# Side-chain swaps in a nanobody against a bacterial ABM domain-containing protein

Target, a bacterial ABM domain-containing protein: MSVRVTLNCQVKPDQFQTLLPFLEDNLPNVRGFKGNMQVKVLFDEKNNEMFLDEEWLTLESHQAYLNFIEQNGILEELGSFLLAPPTIKYFDKVEI

Starting nanobody, numbered sequentially rather than by an antibody scheme: QVQLVESGGRLVQTGGSLRLSCAASGDTDSIYLVGWFRQAPGKEREFVAAITWSGGTTYYADSVAGRFTISRDNAKNTVALQMNSLKPEDTAIYYCAADPWLSSGDEYRYWGQGTQVTVSS

The two are predicted to dock like this:
Amino acid sequence: MSVRVTLNCQVKPDQFQTLLPFLEDNLPNVRGFKGNMQVKVLFDEKNNEMFLDEEWLTLESHQAYLNFIEQNGILEELGSFLLAPPTIKYFDKVEI
Amino acid sequence: QVQLVESGGRLVQTGGSLRLSCAASGDTDSIYLVGWFRQAPGKEREFVAAITWSGGTTYYADSVAGRFTISRDNAKNTVALQMNSLKPEDTAIYYCAADPWLSSGDEYRYWGQGTQVTVSS
């Protein structure tokens, strides 16, 4: 069964516009990573919060992706736009 | 199953420096992220800094960026917070916290008892 993954990111003041090119450059790599099924980016301008809504084949495939971007420096670069580590949650899909 | 013990908190003067240490014991192989939080009198607990257990990625609150440095000890069971250019508003109880996954949601899983830092004017 696939898993829904959400990331809540508190973006540094006035940094979302500089974050956008970084996202555009890196989202194809997310979408091409083994186990990724979907990534959507949402932004709440009032609260300066970016929300990543993702679907992955397994929890382990997402954790493998996190380890990959930690080792290649992408996680560090993402973190440079944020006030704190992303809040990440995993959900199982309910068929209704 | 993870215990965290902070040390190094003391009284220092404005402009001074202080190094806090957090020793982790127990099931430390399960730790993914370690961070520091602080709580000043009459205020809510706030994020200060975090580092991945591998040491590859660090995070800093804006209020401390450029003044504080988080690092892993060579022993890999200890995380340090080097605090430079200290200000009276840095006065707080500093807590070490650890989490087995970046995906802990609202709170870190494991917490230390805290160490008091007081910055005098």

All structures and binding outcomes described here were computational predictions, and none was measured.

## Step 1: Y32N, T52A and L102N

Swapping Y32N in CDR1, T52A in CDR2 and L102N in CDR3 together made the modelled interaction far weaker. In the starting binder, T52 lay against the target's helical residue E70 and hydrogen-bonded to it, L102 rested on target L66 and I88, and Y32 only grazed the target.

The variant could not be placed reliably. Removing a hydrogen-bonding hydroxyl and making a hydrophobic contact polar were both plausible costs, but no single swap could be blamed. The starting design remained the template, the best design so far and the basis for the next swap.

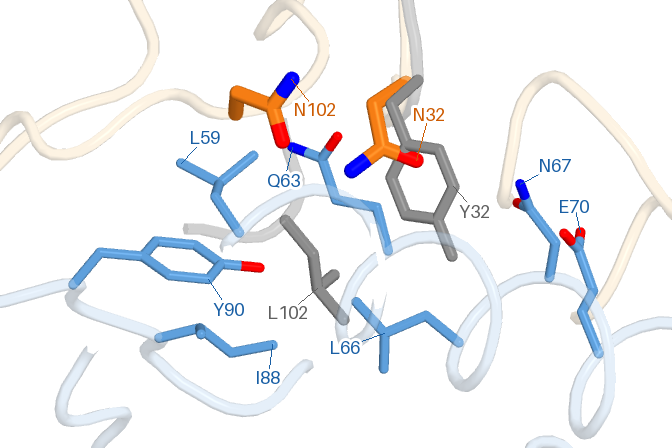
L102N and Y32N, with the variant laid onto the earlier pose near target L66, E70 and I88, showing old side chains in gray, new ones in orange and target residues in blue. Each close-up shows one of several predicted models, with close polar atoms joined by dashes; the text follows the consensus of the predictions, so the two can differ.

## Step 2: T57F

The CDR2 swap T57F ranked far worse than the template. Binder T57 had sat against L75 and E76 on a target helix, and with phenylalanine there the prediction gave no dependable binding arrangement. A large ring may have suited this spot less well than a small, polar side chain. Threonine was retained.

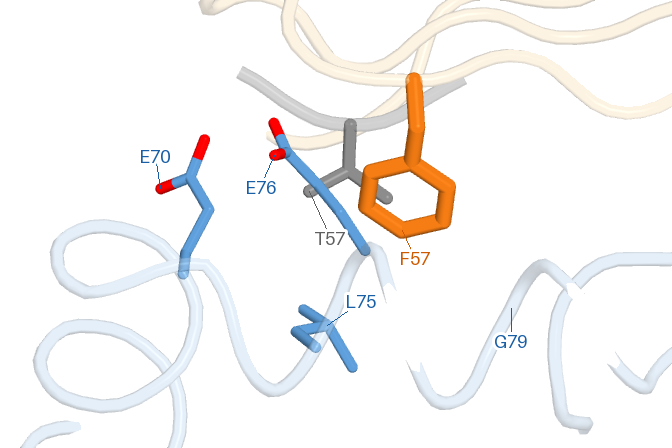
T57F beside target E70, L75, E76 and G79.

## Step 3: G105I

The predicted effect of G105I, in CDR3, was negative. The binder's glycine had made only glancing contact with target T87 and K89, and the variant's position on the target was uncertain. Isoleucine adds branched bulk and restricts the backbone, either of which could have disturbed the loop. The template was unchanged.

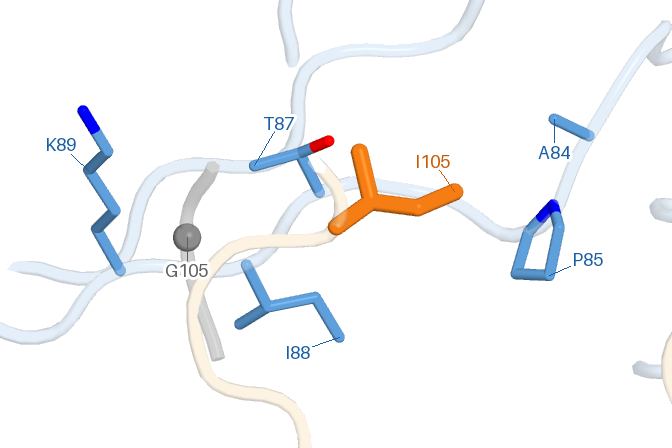
G105I, with the variant superposed on the earlier pose near target T87, I88 and K89.

## Step 4: Y59F

With Y59F in CDR2, the modelled interaction became stronger. Binder Y59 had covered target G79, A84, P85 and P86, where a helix gives way to a loop, and phenylalanine covered the same residues. Elsewhere, binder W101 gained a contact with target Y90.

The swap removed only a hydroxyl, so this largely nonpolar patch probably favored a ring with no polar group to accommodate. The Y59F design became the template.

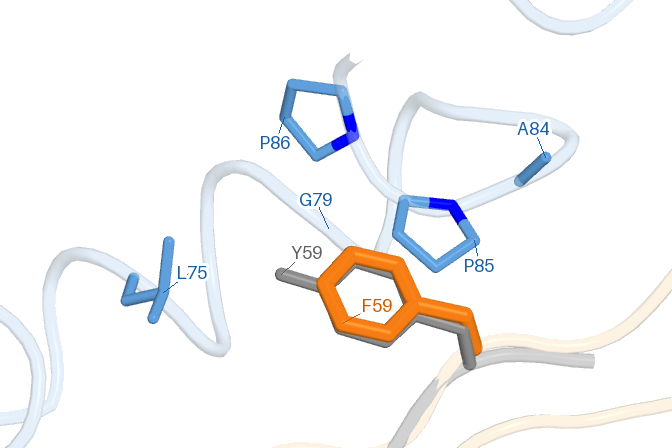
Y59F with target L75, G79, A84, P85 and P86.

## Step 5: F59N

F59N, at the same CDR2 position, had a strongly negative predicted effect. The binder lost the ring that had spanned target G79 and A84 through P86, and no trustworthy pose emerged. A short, polar amide was presumably a poor partner for glycine, alanine and proline surfaces. The swap was discarded.

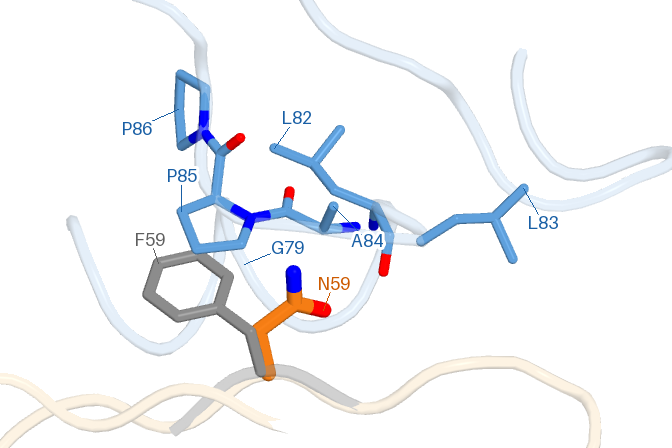
F59N, with the variant overlaid on the earlier pose beside target G79, A84, P85 and P86.

## Step 6: F59V

The modelled interaction was much weaker with F59V. This variant also lacked a reliable placement, leaving its contacts unknown. Valine is nonpolar but short, which suggested that covering the target patch around P85 took size or shape as well as hydrophobicity. The template kept F59.

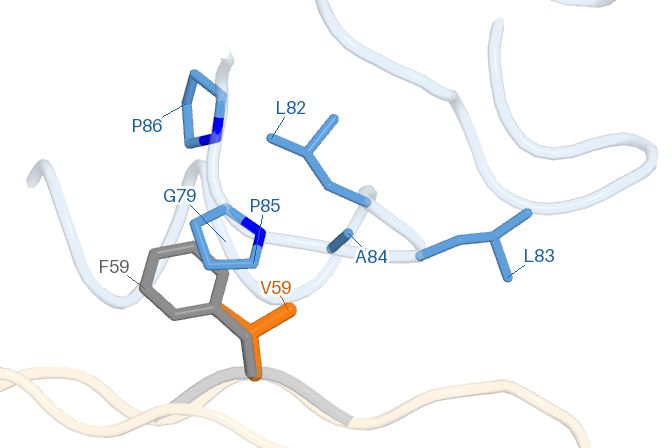
F59V, with the variant set onto the earlier pose near target G79, A84, P85 and P86.

## Step 7: T57F

T57F, now made on the template carrying F59, ranked worse. This time a pose was obtained, in which the phenylalanine touched target L75 and E76 just as threonine had.

The surrounding contacts shifted. Binder Y32 reached target L66, binder F59 reached target L83, and binder S104 formed a backbone hydrogen bond to target T87. However, binder L33 and F47 lost their respective contacts with target P85 and A84. The larger side chain may have nudged the binder into a less favorable seating, and it was not kept.

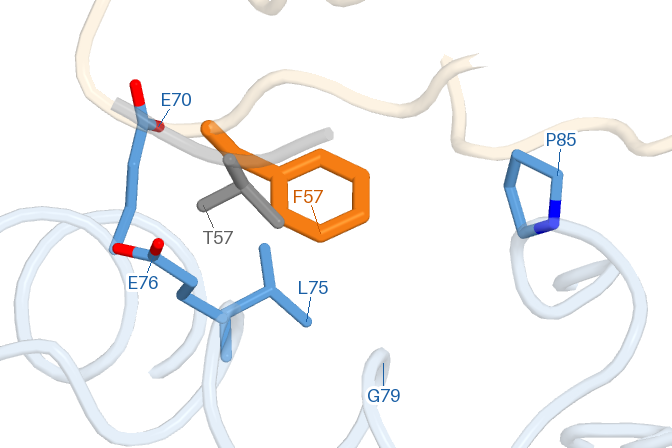
T57F among target E70, L75, E76, G79 and P85.

## Step 8: F59L

F59L in CDR2 made the modelled interaction far weaker. Where phenylalanine had lain across the target's G79 and proline-containing loop, leucine yielded no convincing complex.

Taken with the asparagine and valine results, this pointed to a need for an aromatic ring at binder position 59. Flat rings stack well on prolines, and of the residues tried, only tyrosine and phenylalanine supported a reliable pose. F59 stayed.

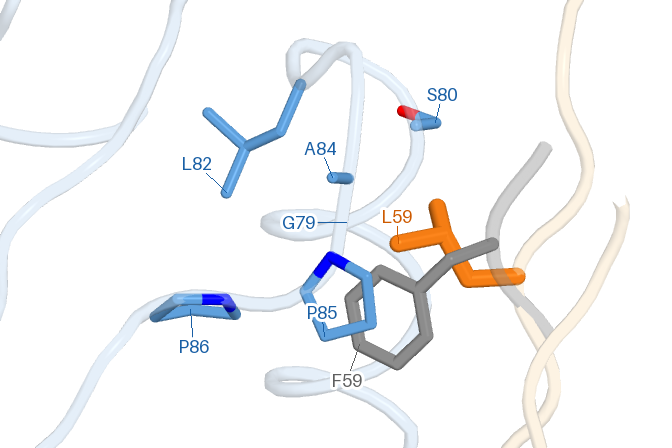
F59L next to target G79, A84, P85 and P86.

## Step 9: S104L

The CDR3 swap S104L had a negative predicted effect. The binder's serine had skimmed target P85, P86 and T87, and leucine was similarly peripheral, brushing T87, I88 and K89. Binder G105 gained a backbone hydrogen bond to target T87.

The contacts did not clearly explain the decline, although leucine seemed to add hydrophobic surface without burying it. Serine was retained.

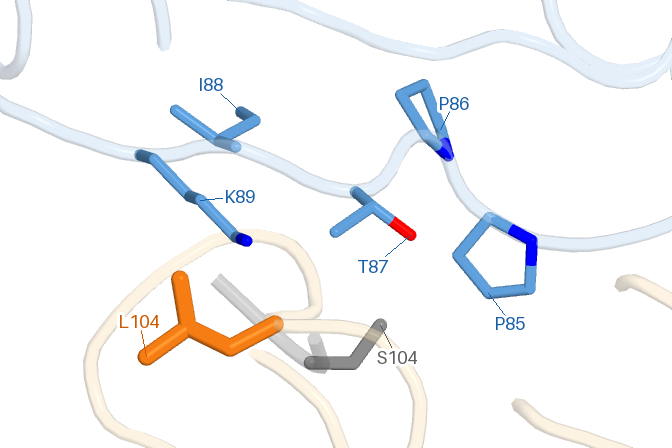
S104L alongside target residues P85 through K89.

## Step 10: T57W

T57W in CDR2 ranked worse than the template. Tryptophan preserved threonine's contacts with target L75 and E76, extended to P85 and hydrogen-bonded to the L75 backbone. Binder F59 also gained target L83, while binder F47 lost target A84.

The same gain and loss had accompanied T57F in step 7, suggesting that bulk at position 57 altered how the binder met the target loop. The added local contacts apparently did not compensate, and T57 stayed.

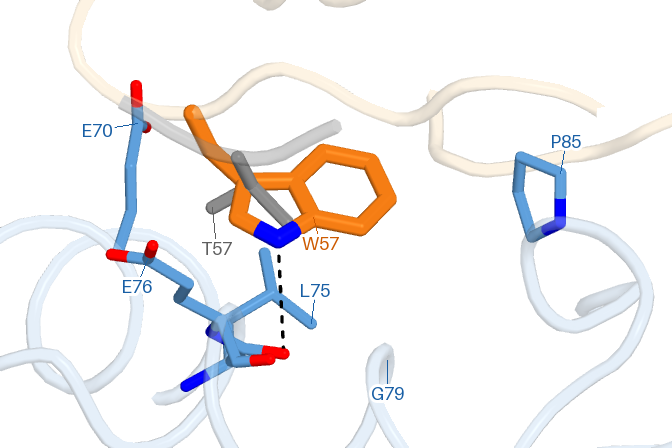
T57W with target E70, L75, E76, G79 and P85.

## Step 11: S103G

The predicted effect of S103G, in CDR3, was positive. Binder S103 had made no lasting contact, whereas glycine formed a hydrogen bond between its own backbone and that of target I88. Binder W101 also came to rest against I88.

Glycine tolerates backbone angles that are unfavorable for other residues, and this freedom may have let the loop approach the target strand carrying I88. S103G joined Y59F in the template.

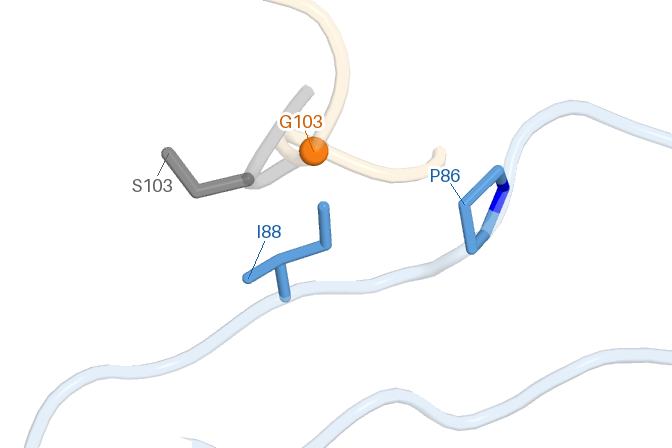
S103G near target P86 and I88.

## Step 12: S54K, G55L and L102F

Combining S54K and G55L in CDR2 with L102F in CDR3 strengthened the modelled interaction. Binder S54 had hydrogen-bonded to target E70, while lysine found no consistent partner. Binder position 55, previously out of contact, now placed a leucine against target E70 and Q71. At binder position 102, leucine had touched target L75, P86 and I88, and phenylalanine touched L66, P85, P86 and I88.

Binder T57 additionally met target E70 and hydrogen-bonded to it, and binder W101 reached target Q63. The backbone bond between binder G103 and target I88 disappeared. Broader nonpolar coverage may have outweighed the lost bonds, but the contributions of the swaps could not be separated. All three entered the template.

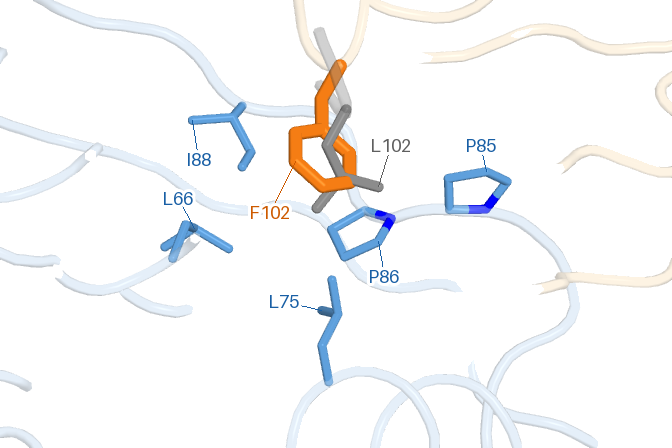
L102F among target L66, L75, P85, P86 and I88.

## Step 13: F102M

F102M in CDR3 ranked far worse. Methionine kept target L66 and P86 and picked up L75, but gave up P85 and I88. Binder F59 lost target P86, and binder W101 lost both its contact with target L66 and its hydrogen bond to target Y90.

The backbone bond from binder G103 to target I88 returned without rescuing the design. A rigid ring probably filled this hydrophobic site and supported neighboring contacts better than a flexible chain did. The template kept F102.

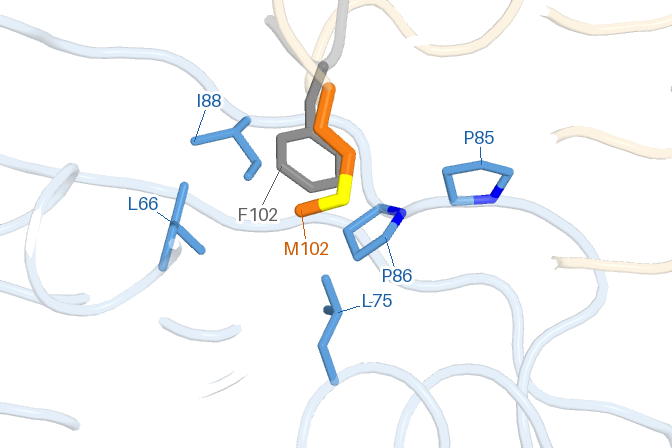
F102M with target L66, L75, P85, P86 and I88.

## Step 14: T58R

With the CDR2 swap T58R, the design ranked better. Binder T58 had not engaged the target consistently, but arginine lay against the helical target residue E76 and formed a salt bridge with it. Its length and positive charge plausibly gave access to a carboxylate beyond threonine's reach.

Binder F59 gained target L75, and binder W101 exchanged its hydrogen bond to target Y90 for one to the I88 backbone. Binder A50 and D62 lost their contacts with target P85 and L83, respectively. T58R was carried forward.

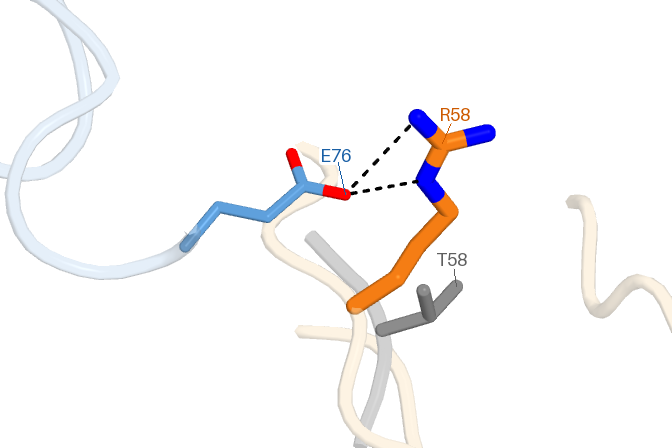
T58R and target E76.

## Step 15: F102I

The modelled interaction weakened with F102I in CDR3. In the template, binder F102 touched target L66, P85, P86 and I88 and shared a backbone hydrogen bond with I88. Isoleucine kept L66 and I88, but lacked that bond and met Q63 and Y90 in place of the prolines.

Binder G105 now paired with the target I88 backbone, and binder D106 touched and hydrogen-bonded to target T87. Meanwhile, binder Y32 lost its hydrogen bond to target E70, and binder R58 and W101 no longer lay against target E76 and Q63, respectively. Like methionine, isoleucine seemed unable to span the site as the ring did. F102 was retained.

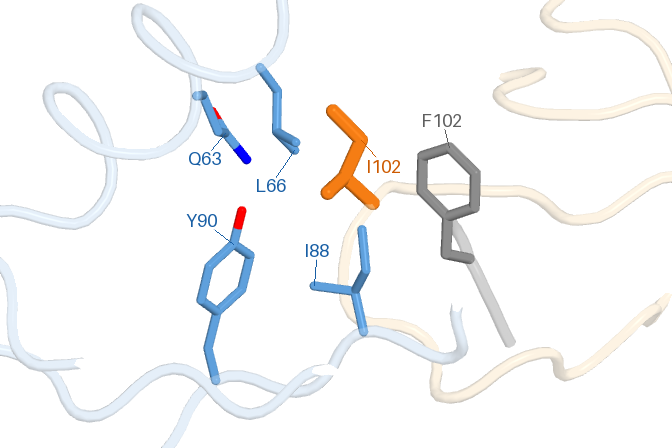
F102I, with the old binder laid onto the new pose near target Q63, L66, I88 and Y90.

## Step 16: R58N

R58N in CDR2 had a negative predicted effect. The salt bridge to target E76 vanished, and asparagine made no persistent contact in its place. Binder A50 regained target P85, binder F59 traded target L75 for A84, and binder D62 traded target K12 for L83. Binder W101 lost its bond to the target I88 backbone.

These changes largely reversed those seen with T58R, supporting the inference that position 58 benefited from a long, positive side chain. Arginine stayed.

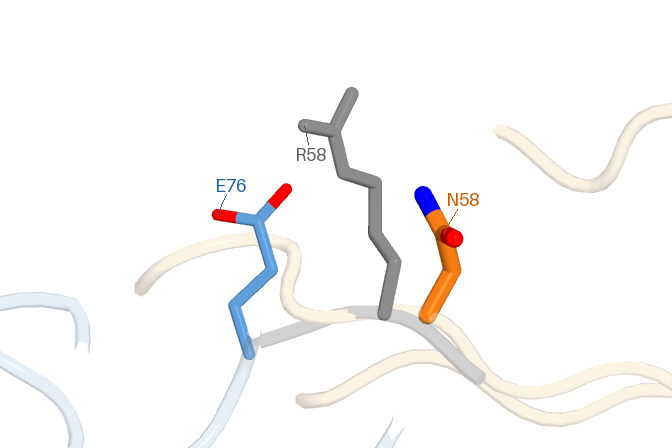
R58N and target E76.

## The final design and the target's preferences

The best design overall came from step 14 and ranked far better than the start, with a confidently predicted interface. It carried S54K, G55L, T58R, Y59F, L102F and S103G.

Final nanobody: QVQLVESGGRLVQTGGSLRLSCAASGDTDSIYLVGWFRQAPGKEREFVAAITWKLGTRFYADSVAGRFTISRDNAKNTVALQMNSLKPEDTAIYYCAADPWFGSGDEYRYWGQGTQVTVSS

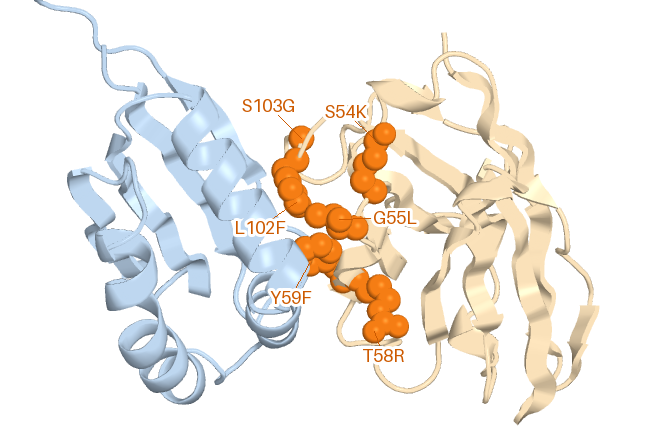
The whole final complex, with the target in pale blue, the binder in pale orange and side chains that differ from the start as orange spheres.

The predictions favored aromatic rings over the target's prolines and nearby hydrophobic residues. Binder F59 covered target L75, G79, P85 and P86, while binder F102 spanned target L66, both prolines and I88. Binder L33, F47 and W101 extended this nonpolar surface, although they were never varied. Along the target strand, binder W101, F102 and G103 supplied hydrogen bonds to I88 or T87, with glycine preferred over serine at 103.

The target's acidic helical residues called for polar partners. Binder Y32, T52 and T57 hydrogen-bonded to target E70, and a long, positive arginine at binder position 58 paired with target E76. Binder L55 lay over target E70 and Q71, but its benefit, like that of K54, was never isolated.

The predictions disfavored non-aromatic replacements at binder positions 59 and 102, large rings at 57, short neutral side chains at 58, and bulky hydrophobic residues at the peripheral positions 104 and 105.